The target is an HPr domain-containing protein from Propionispora, possibly just one domain of it.

Target sequence: MTRRSVEIISKNSLHPRRAAVFARAAGHFKCEIAVINGDYRVDGKSILGLISLEPQQGARIIIETDGEDEVRAVETLAKILEGQQI

Starting nanobody, numbered sequentially along the chain: QVQLQESGGGLVQAGGSLRVSCAASGRTSGIRVVAWFRQAPGKEREFLAAMILEGFTNYGDSVRGRFTISRDYAKNSVDLQLDGLRPEDTAVYYCAAGERFRVSSRPSTYEYWGQGTQVTVSS

A model of the two together, with the target as the first chain:
């Protein structure tokens, strides 16, 4: 299991279009993927899950991956989330 | 409105197993997640497990590997299989449900609650 923390500058980082990009990329990996905002945990492969996180500005989102491709997955997904900053 | 009903509680000897079930009735089309909690006398409610109804699951640390959450499509219920029971597992077991595609260990996350089912584990 691998974890990576990403600071959210804009609460638009997981609006529907950006959530879809993240979920599609996550779906290419075999590992289990969770995205965590404080006490809330969602399926990182689910657009509707990601939208439900509603991160505030300055929140630290944790990407948690568990499986054979977990390291590549966490690195790829962290870069996607970092690139979705405004 | 949504109503949750737990069943399957009872008395069991240490090392035994029970299966508790949660059935929802009423306006259930908006339910996205079901969770199980428990509360022993004098303690706060403890998160056990949750399931987003497409199969994504999460477990509390104290019960990981012993308890299994699953959906039973024949009974249209969300079940918690309790294996390797110990006297300290004695508690009222609660079903909770929420309308968002997210899980949490906080009881305040969930809009609907059942009345609970007693599980008693004798030594």
């Amino acid at each position: 299991m691998t974890r990576r923390s990403v600071e959210i500058i804009s609460k638009n980082s997981l609006h529907p279009r950006r959530a879809a990009v993240f979920a599609r990329a996550a779906g290419h990996f075999k590992c289990e993927i969770a995205v965590i905002n404080g006490d809330y945990r969602v399926d990182g492969k689910s657009i509707l899950g990601l939208i439900s996180l509603e991160p505030q500005q300055g929140a630290r989102i944790i990407i948690e991956t568990d499986g054979e491709d977990e390291v590549r997955a966490v690195e790829t997904l962290a870069k996607i989330l970092e690139g979705q900053q405004i | 409105q949504v109503q949750l009903q737990e069943s399957g509680g009872g008395l069991v000897q240490a090392g035994g197993s029970l299966r508790v079930s949660c059935a929802a009735s009423g306006r259930t089309s908006g339910i996205r997640v079901v969770a199980w909690f428990r509360q022993a006398p004098g303690k706060e409610r403890e998160f056990l497990a949750a399931m987003i109804l497409e199969g994504f699951t999460n477990y509390g640390d104290s019960v990981r590997g012993r308890f299994t959450i699953s959906r039973d499509y024949a009974k249209n219920s969300v079940d918690l299989q309790l294996d390797g029971l110990r006297p300290e597992d004695t508690a009222v077991y609660y079903c909770a449900a929420g309308e968002r595609f997210r899980v949490s260990s906080r009881p305040s996350t969930y809009e609907y609650w059942g009345q609970g089912t007693q599980v008693t584990v004798s030594s």

All structures and outcomes here are model predictions, so experiments might tell a different story.

What does F56Y+V103P do to the starting design? It ranks lower, with no reliable binding pose. The nanobody's Phe56, in CDR2, packs against target strand residues Ala34, Arg41, Val42 and Asp43, while Val103, in CDR3, rests on Arg41 and forms a backbone-to-backbone hydrogen bond with it. Tyrosine adds a hydroxyl to the ring and proline removes a backbone NH, so either could be disruptive.

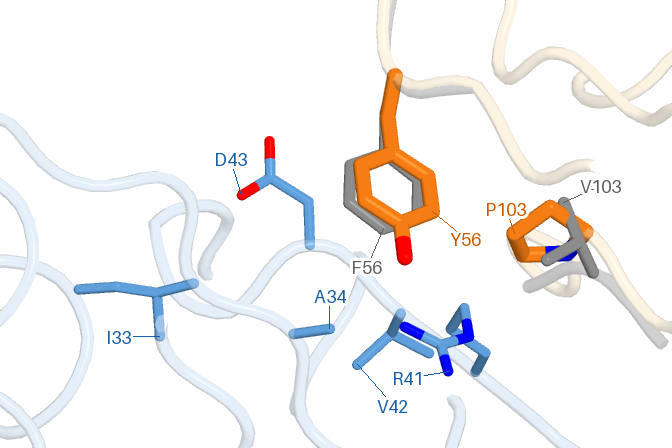
F56Y+V103P overlaid on the earlier pose near target Ala34, Arg41 and Asp43, with old side chains gray, new ones orange and target residues blue. The close-ups each come from a single predicted structure, whose polar contacts are dashed; the text counts only contacts that most of the models share.

How does F56V+S105T fare? The modelled interaction gets weaker, and the nanobody's placement becomes uncertain. Valine is hydrophobic but probably too short to cover the surface under Phe56. Ser105, in CDR3, only grazes the target's Asp39, though the extra methyl of threonine could also matter.

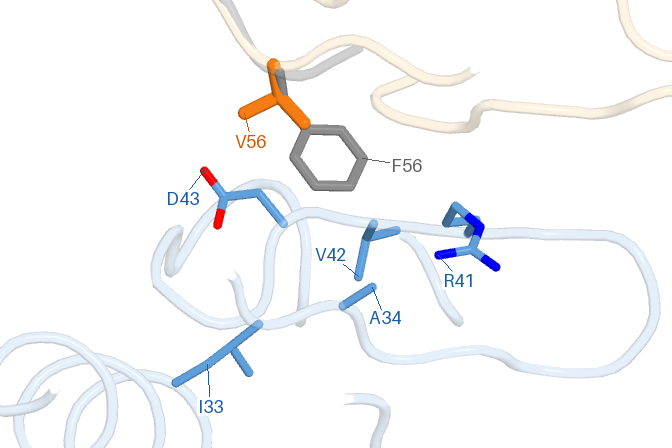
F56V overlaid on the earlier pose, with target Ala34, Arg41, Val42 and Asp43.

What about F101I+V103D, both in CDR3? This design ranks lower and has no settled pose. The original Phe101 lies against Leu48 on a target helix, and its backbone hydrogen-bonds to the target's Ser52. Isoleucine changes the shape of that hydrophobic contact. Aspartate at 103 might seem a match for Arg41, but it generally favors extended backbones less than valine does. Their effects can't be separated here.

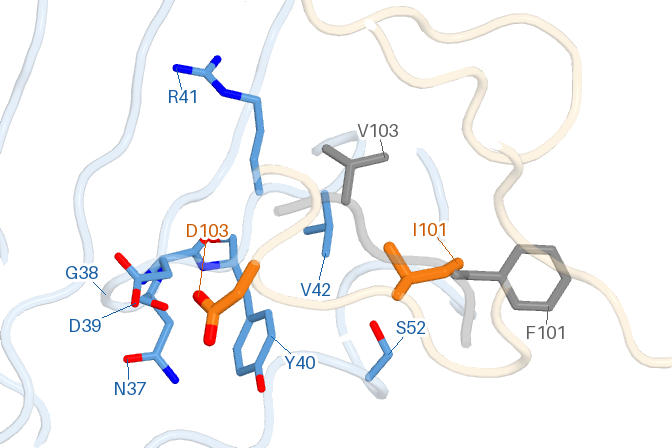
F101I+V103D overlaid on the earlier pose, near target Tyr40, Arg41 and Ser52.

Where does N58L leave the design? It ranks below the start, without a dependable pose. Asn58, in CDR2, both packs against the target's Arg41 and hydrogen-bonds to it. Leucine is similar in size but nonpolar, and may be a poorer neighbor for the charged end of an arginine.

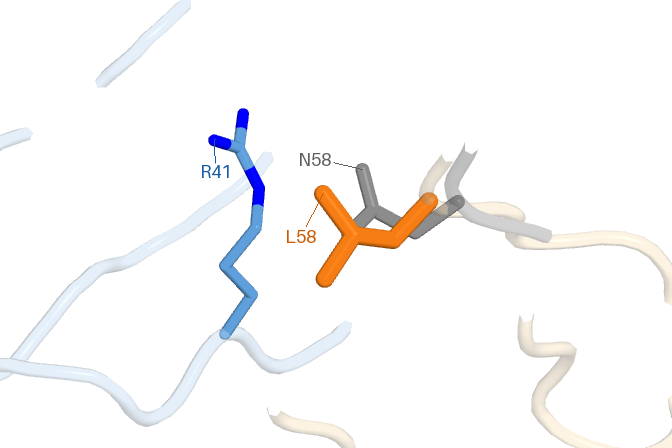
N58L beside the target's Arg41.

What happens with R102T? The modelled interaction weakens, and no clear pose emerges. Arg102, in CDR3, lies against the target's Tyr40 and hydrogen-bonds to the backbone of its Ser52. Arginine offers a long stem for packing and a tip rich in hydrogen-bond donors, and threonine probably lacks the reach to do both jobs.

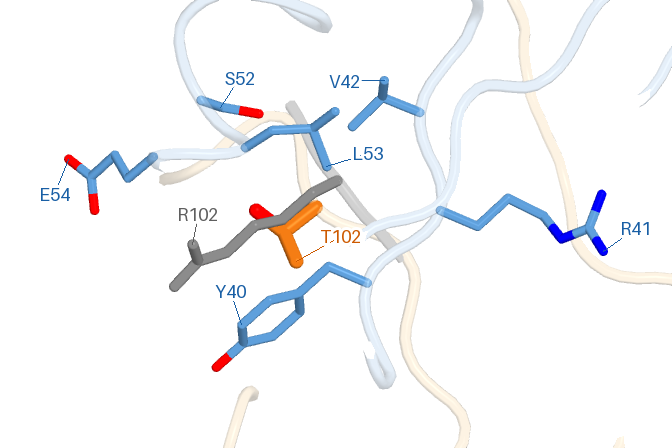
R102T overlaid on the earlier pose, with target Tyr40, Ser52 and Glu54.

How do the aromatic substitutions F101Y+R102F compare? They rank lower, and the model cannot place the nanobody with confidence. Phenylalanine at 102 could in principle stack on the target's Tyr40, but its side chain cannot hydrogen-bond to Ser52. Tyrosine at 101 also brings a polar group toward the target's hydrophobic Leu48. Either might contribute.

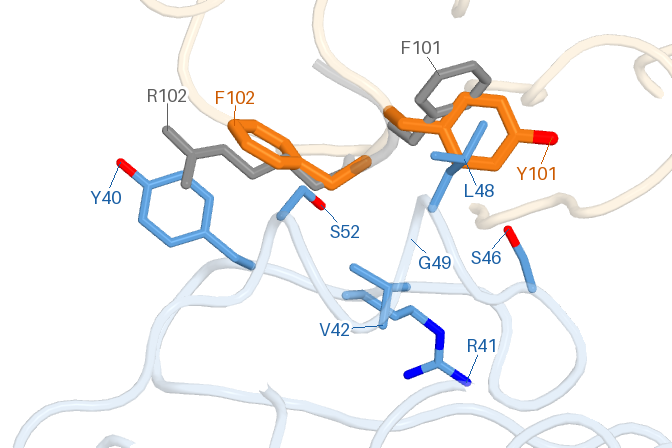
F101Y+R102F near target Tyr40, Leu48, Gly49 and Ser52.

What comes of R100Y+V103I? Again the design ranks lower, with an unreliable pose. Arg100, in CDR3, forms a salt bridge with Glu54 in a target loop, which neutral tyrosine cannot reproduce. Isoleucine adds just one carbon to the valine beside the target's Arg41. This design alone doesn't show which change matters.

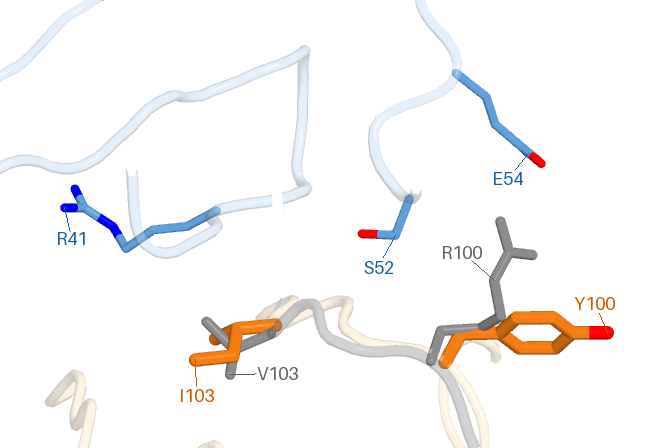
R100Y+V103I overlaid on the earlier pose, with target Arg41, Ser52 and Glu54.

What is the effect of V103W? The modelled interaction gets weaker, and the pose is left in doubt. Valine's backbone pairs with that of the target's Arg41, which holds this residue close to the strand. A bulky indole may be hard to fit there without disturbing the pairing.

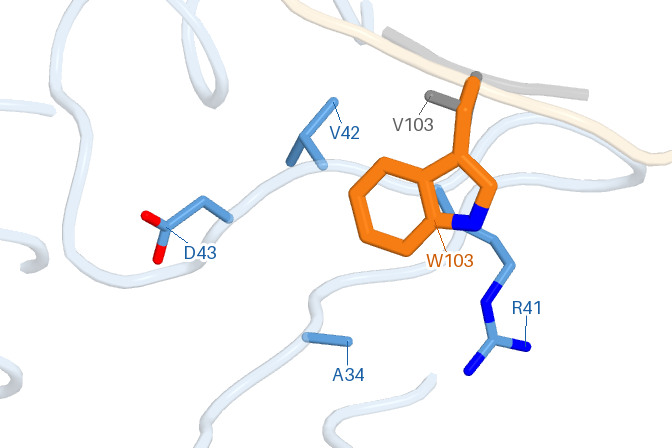
V103W among target Ala34, Arg41, Val42 and Asp43.

And V103I by itself? It ranks higher and becomes the running best. Ile103 keeps the backbone hydrogen bond to the target's Arg41, although valine's packing on that residue is no longer seen, and the neighboring Arg102 gains a hydrogen bond to the target's Tyr40. Like valine, isoleucine branches at the beta carbon and suits an extended backbone, so it may support the pairing while subtly adjusting the loop. The result also points to R100Y as the liability in the earlier pair.

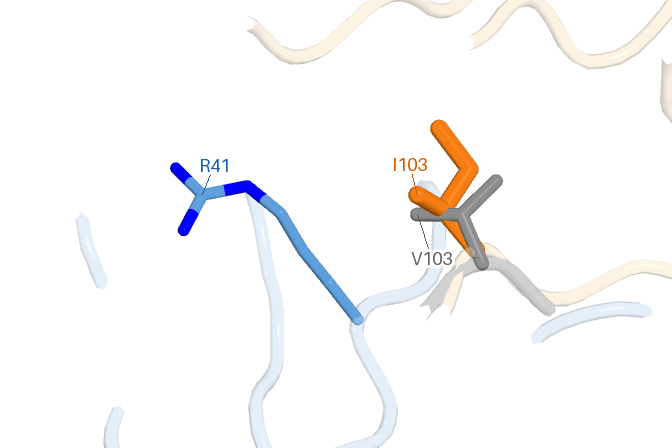
V103I next to the target's Arg41.

With Ile103 in place, what does E99V+F101P do? The modelled interaction gets stronger, and both substitutions join the running best. Phe101 packs on the target's Leu48 in the preceding design, whereas Pro101 meets both Leu48 and Gly49. Its compact ring may nestle where glycine leaves room on the helix, and may stiffen CDR3. Position 99, also in CDR3, has no lasting target contact as glutamate or valine, but could affect the loop's shape, so the gain belongs to the pair.

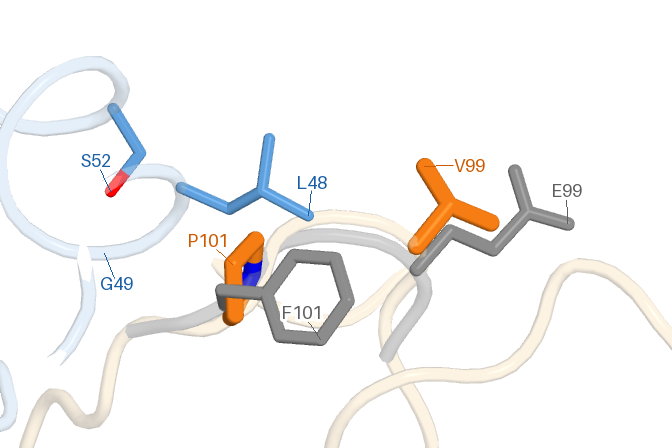
E99V+F101P with target Leu48, Gly49 and Ser52.

How does CDR2 respond to F56K+N58D? The design ranks far below the running best and loses its defined pose. Lysine replaces the flat ring on the target's Ala34, Arg41, Val42 and Asp43 with a flexible, charged chain. Aspartate replaces an asparagine that by now simply packs on Arg41. Pairing lysine with Asp43 and aspartate with Arg41 looks plausible on paper, but any such attraction seems insufficient.

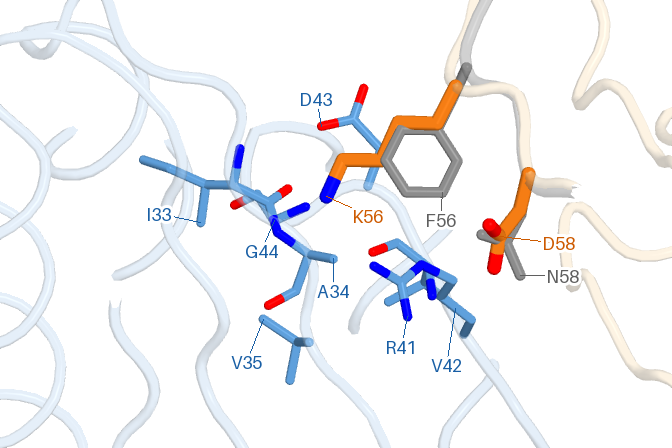
F56K+N58D overlaid on the earlier pose, near target Ala34, Arg41, Val42 and Asp43.

What does F56K+R102Y bring? A much weaker modelled interaction, and no trustworthy pose. The Phe56 ring is removed from the target's strands again, this time along with the arginine that links the target's Tyr40 and Ser52. Tyrosine can donate a hydrogen bond, but with different geometry and no positive charge. Both losses are plausible causes.

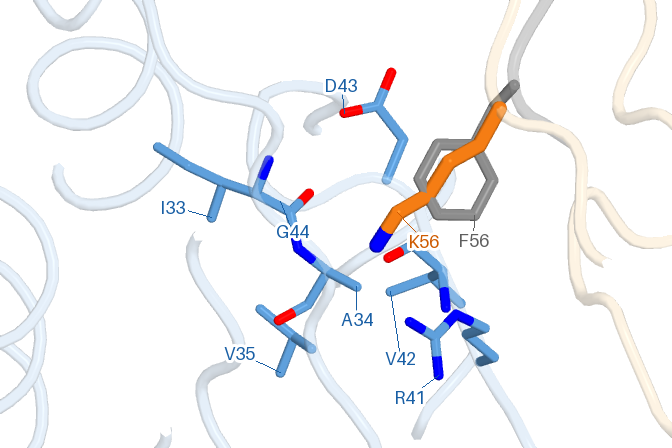
F56K overlaid on the earlier pose, with target Ile33, Ala34, Arg41 and Asp43.

How does N58L behave on the current running best? It ranks far lower. Leu58 packs on the target's Arg41 just as Asn58 does, so the contacts don't explain the drop. Since asparagine shows no hydrogen bond to Arg41 in this background, the preference for it probably involves more than that bond.

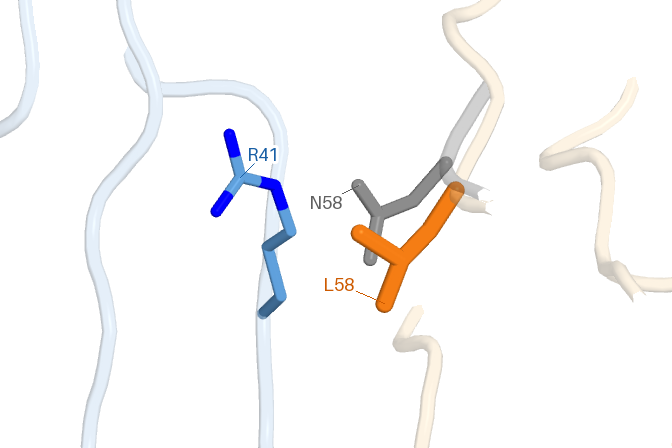
N58L and the target's Arg41.

What follows from S104M? The modelled interaction becomes much weaker, with no convincing pose. Ser104, in CDR3, sits against the target's Tyr40, and in the starting design it also hydrogen-bonds to the backbone of Asp39. Methionine is longer and has no hydroxyl, which suggests that this spot suits something small, and perhaps polar.

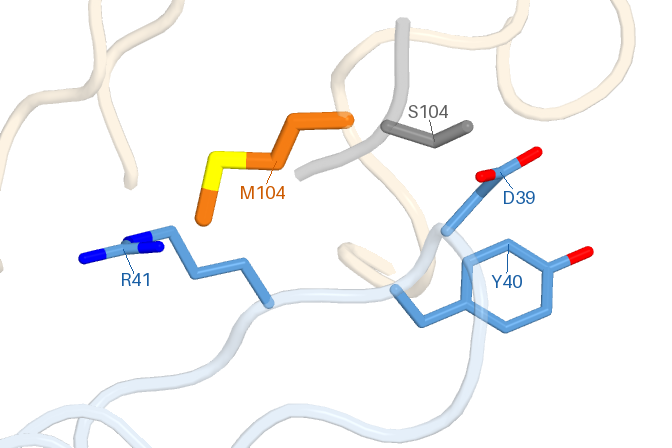
S104M overlaid on the earlier pose, beside target Asp39, Tyr40 and Arg41.

Does swapping isomers with I103L matter? Yes, the design ranks far lower. The backbone hydrogen bond to the target's Arg41 survives, so the contacts give no direct explanation. Leucine branches one carbon farther out than isoleucine or valine, and a preference for beta branching would fit this result as well as those with tryptophan, aspartate and proline.

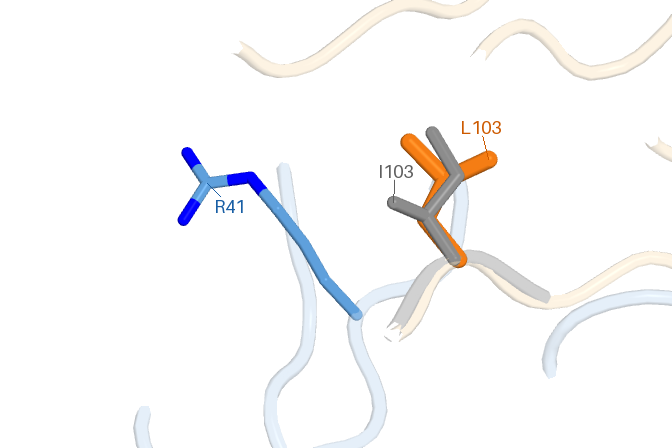
I103L alongside the target's Arg41.

What does L53V+T109A change? This design ranks higher, and both substitutions carry into the running best. The nanobody's position 53, in CDR2, has no consistent target contact before or after. In CDR3, Thr109 packs on the target's Tyr40, while Ala109 only brushes it. Smaller side chains might let the loops settle more comfortably, but no new contact at either position accounts for the gain, and neither substitution is tried alone.

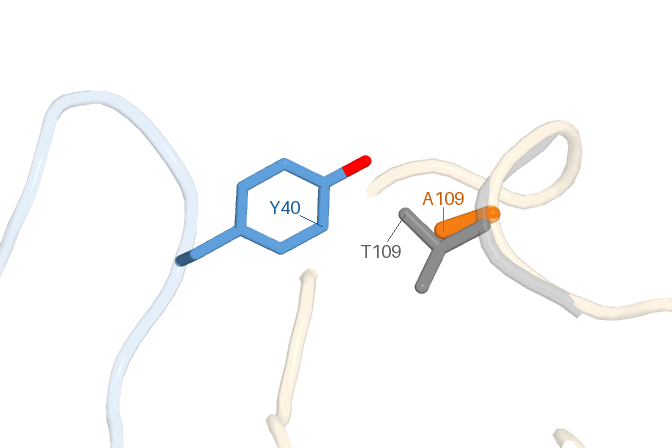
T109A near the target's Tyr40.

What about G30S, in CDR1? The design ranks about the same, so the running best keeps its glycine. Neither residue makes sustained contact with the target, which may be why adding a small polar side chain makes little difference.

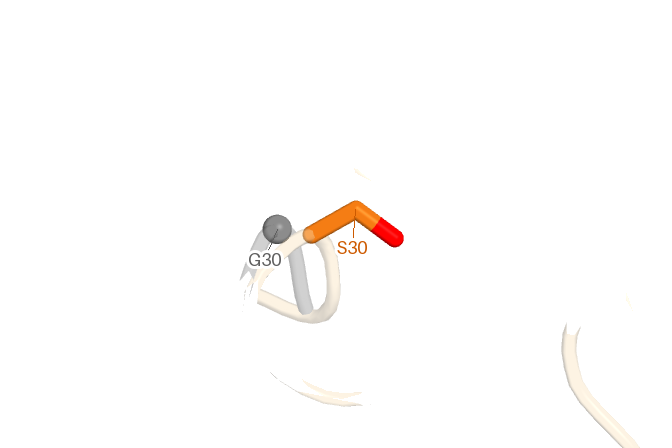
G30S, with no target residue close enough to draw.

The best design overall carries L53V+E99V+F101P+V103I+T109A. It ranks far higher than the start, and its predicted interface is moderately confident.

Final sequence: QVQLQESGGGLVQAGGSLRVSCAASGRTSGIRVVAWFRQAPGKEREFLAAMIVEGFTNYGDSVRGRFTISRDYAKNSVDLQLDGLRPEDTAVYYCAAGVRPRISSRPSAYEYWGQGTQVTVSS

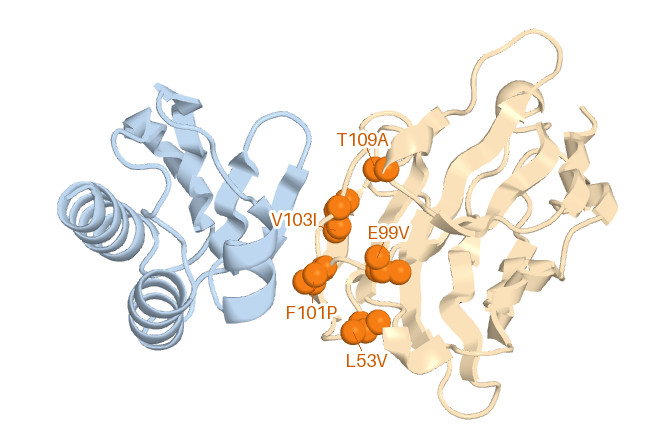
The whole final complex, with the target pale blue, the nanobody pale orange and the side chains that differ from the start as orange spheres.

For this target, the predictions favor a binder that grips the strand around Tyr40 and Arg41 while reaching across to the nearby helix. In CDR2, that means keeping Phe56 over the target's Ala34, Arg41, Val42 and Asp43, with Asn58 beside Arg41. Every design replacing Phe56 ranks lower, though each also carries another substitution.

In CDR3, the predictions favor a beta-branched hydrophobic residue at 103, preferably isoleucine, with its backbone paired to the target's Arg41. A small serine at 104 and a long arginine at 102 meet the target's Tyr40, and that arginine also reaches the Ser52 backbone. Proline at 101, introduced together with Val99, fits against the target's Leu48 and Gly49. Positive charges face the acidic loop residues, with Arg100 pairing to Glu54 and Arg106 to Asp39, although Arg106 is never varied. The smaller Val53 and Ala109 are favored as a pair.

The changes to avoid, by these predictions, are leucine at 58, threonine at 102, leucine or tryptophan at 103, methionine at 104 and, most likely, trading away the charge at 100 or the ring at 56.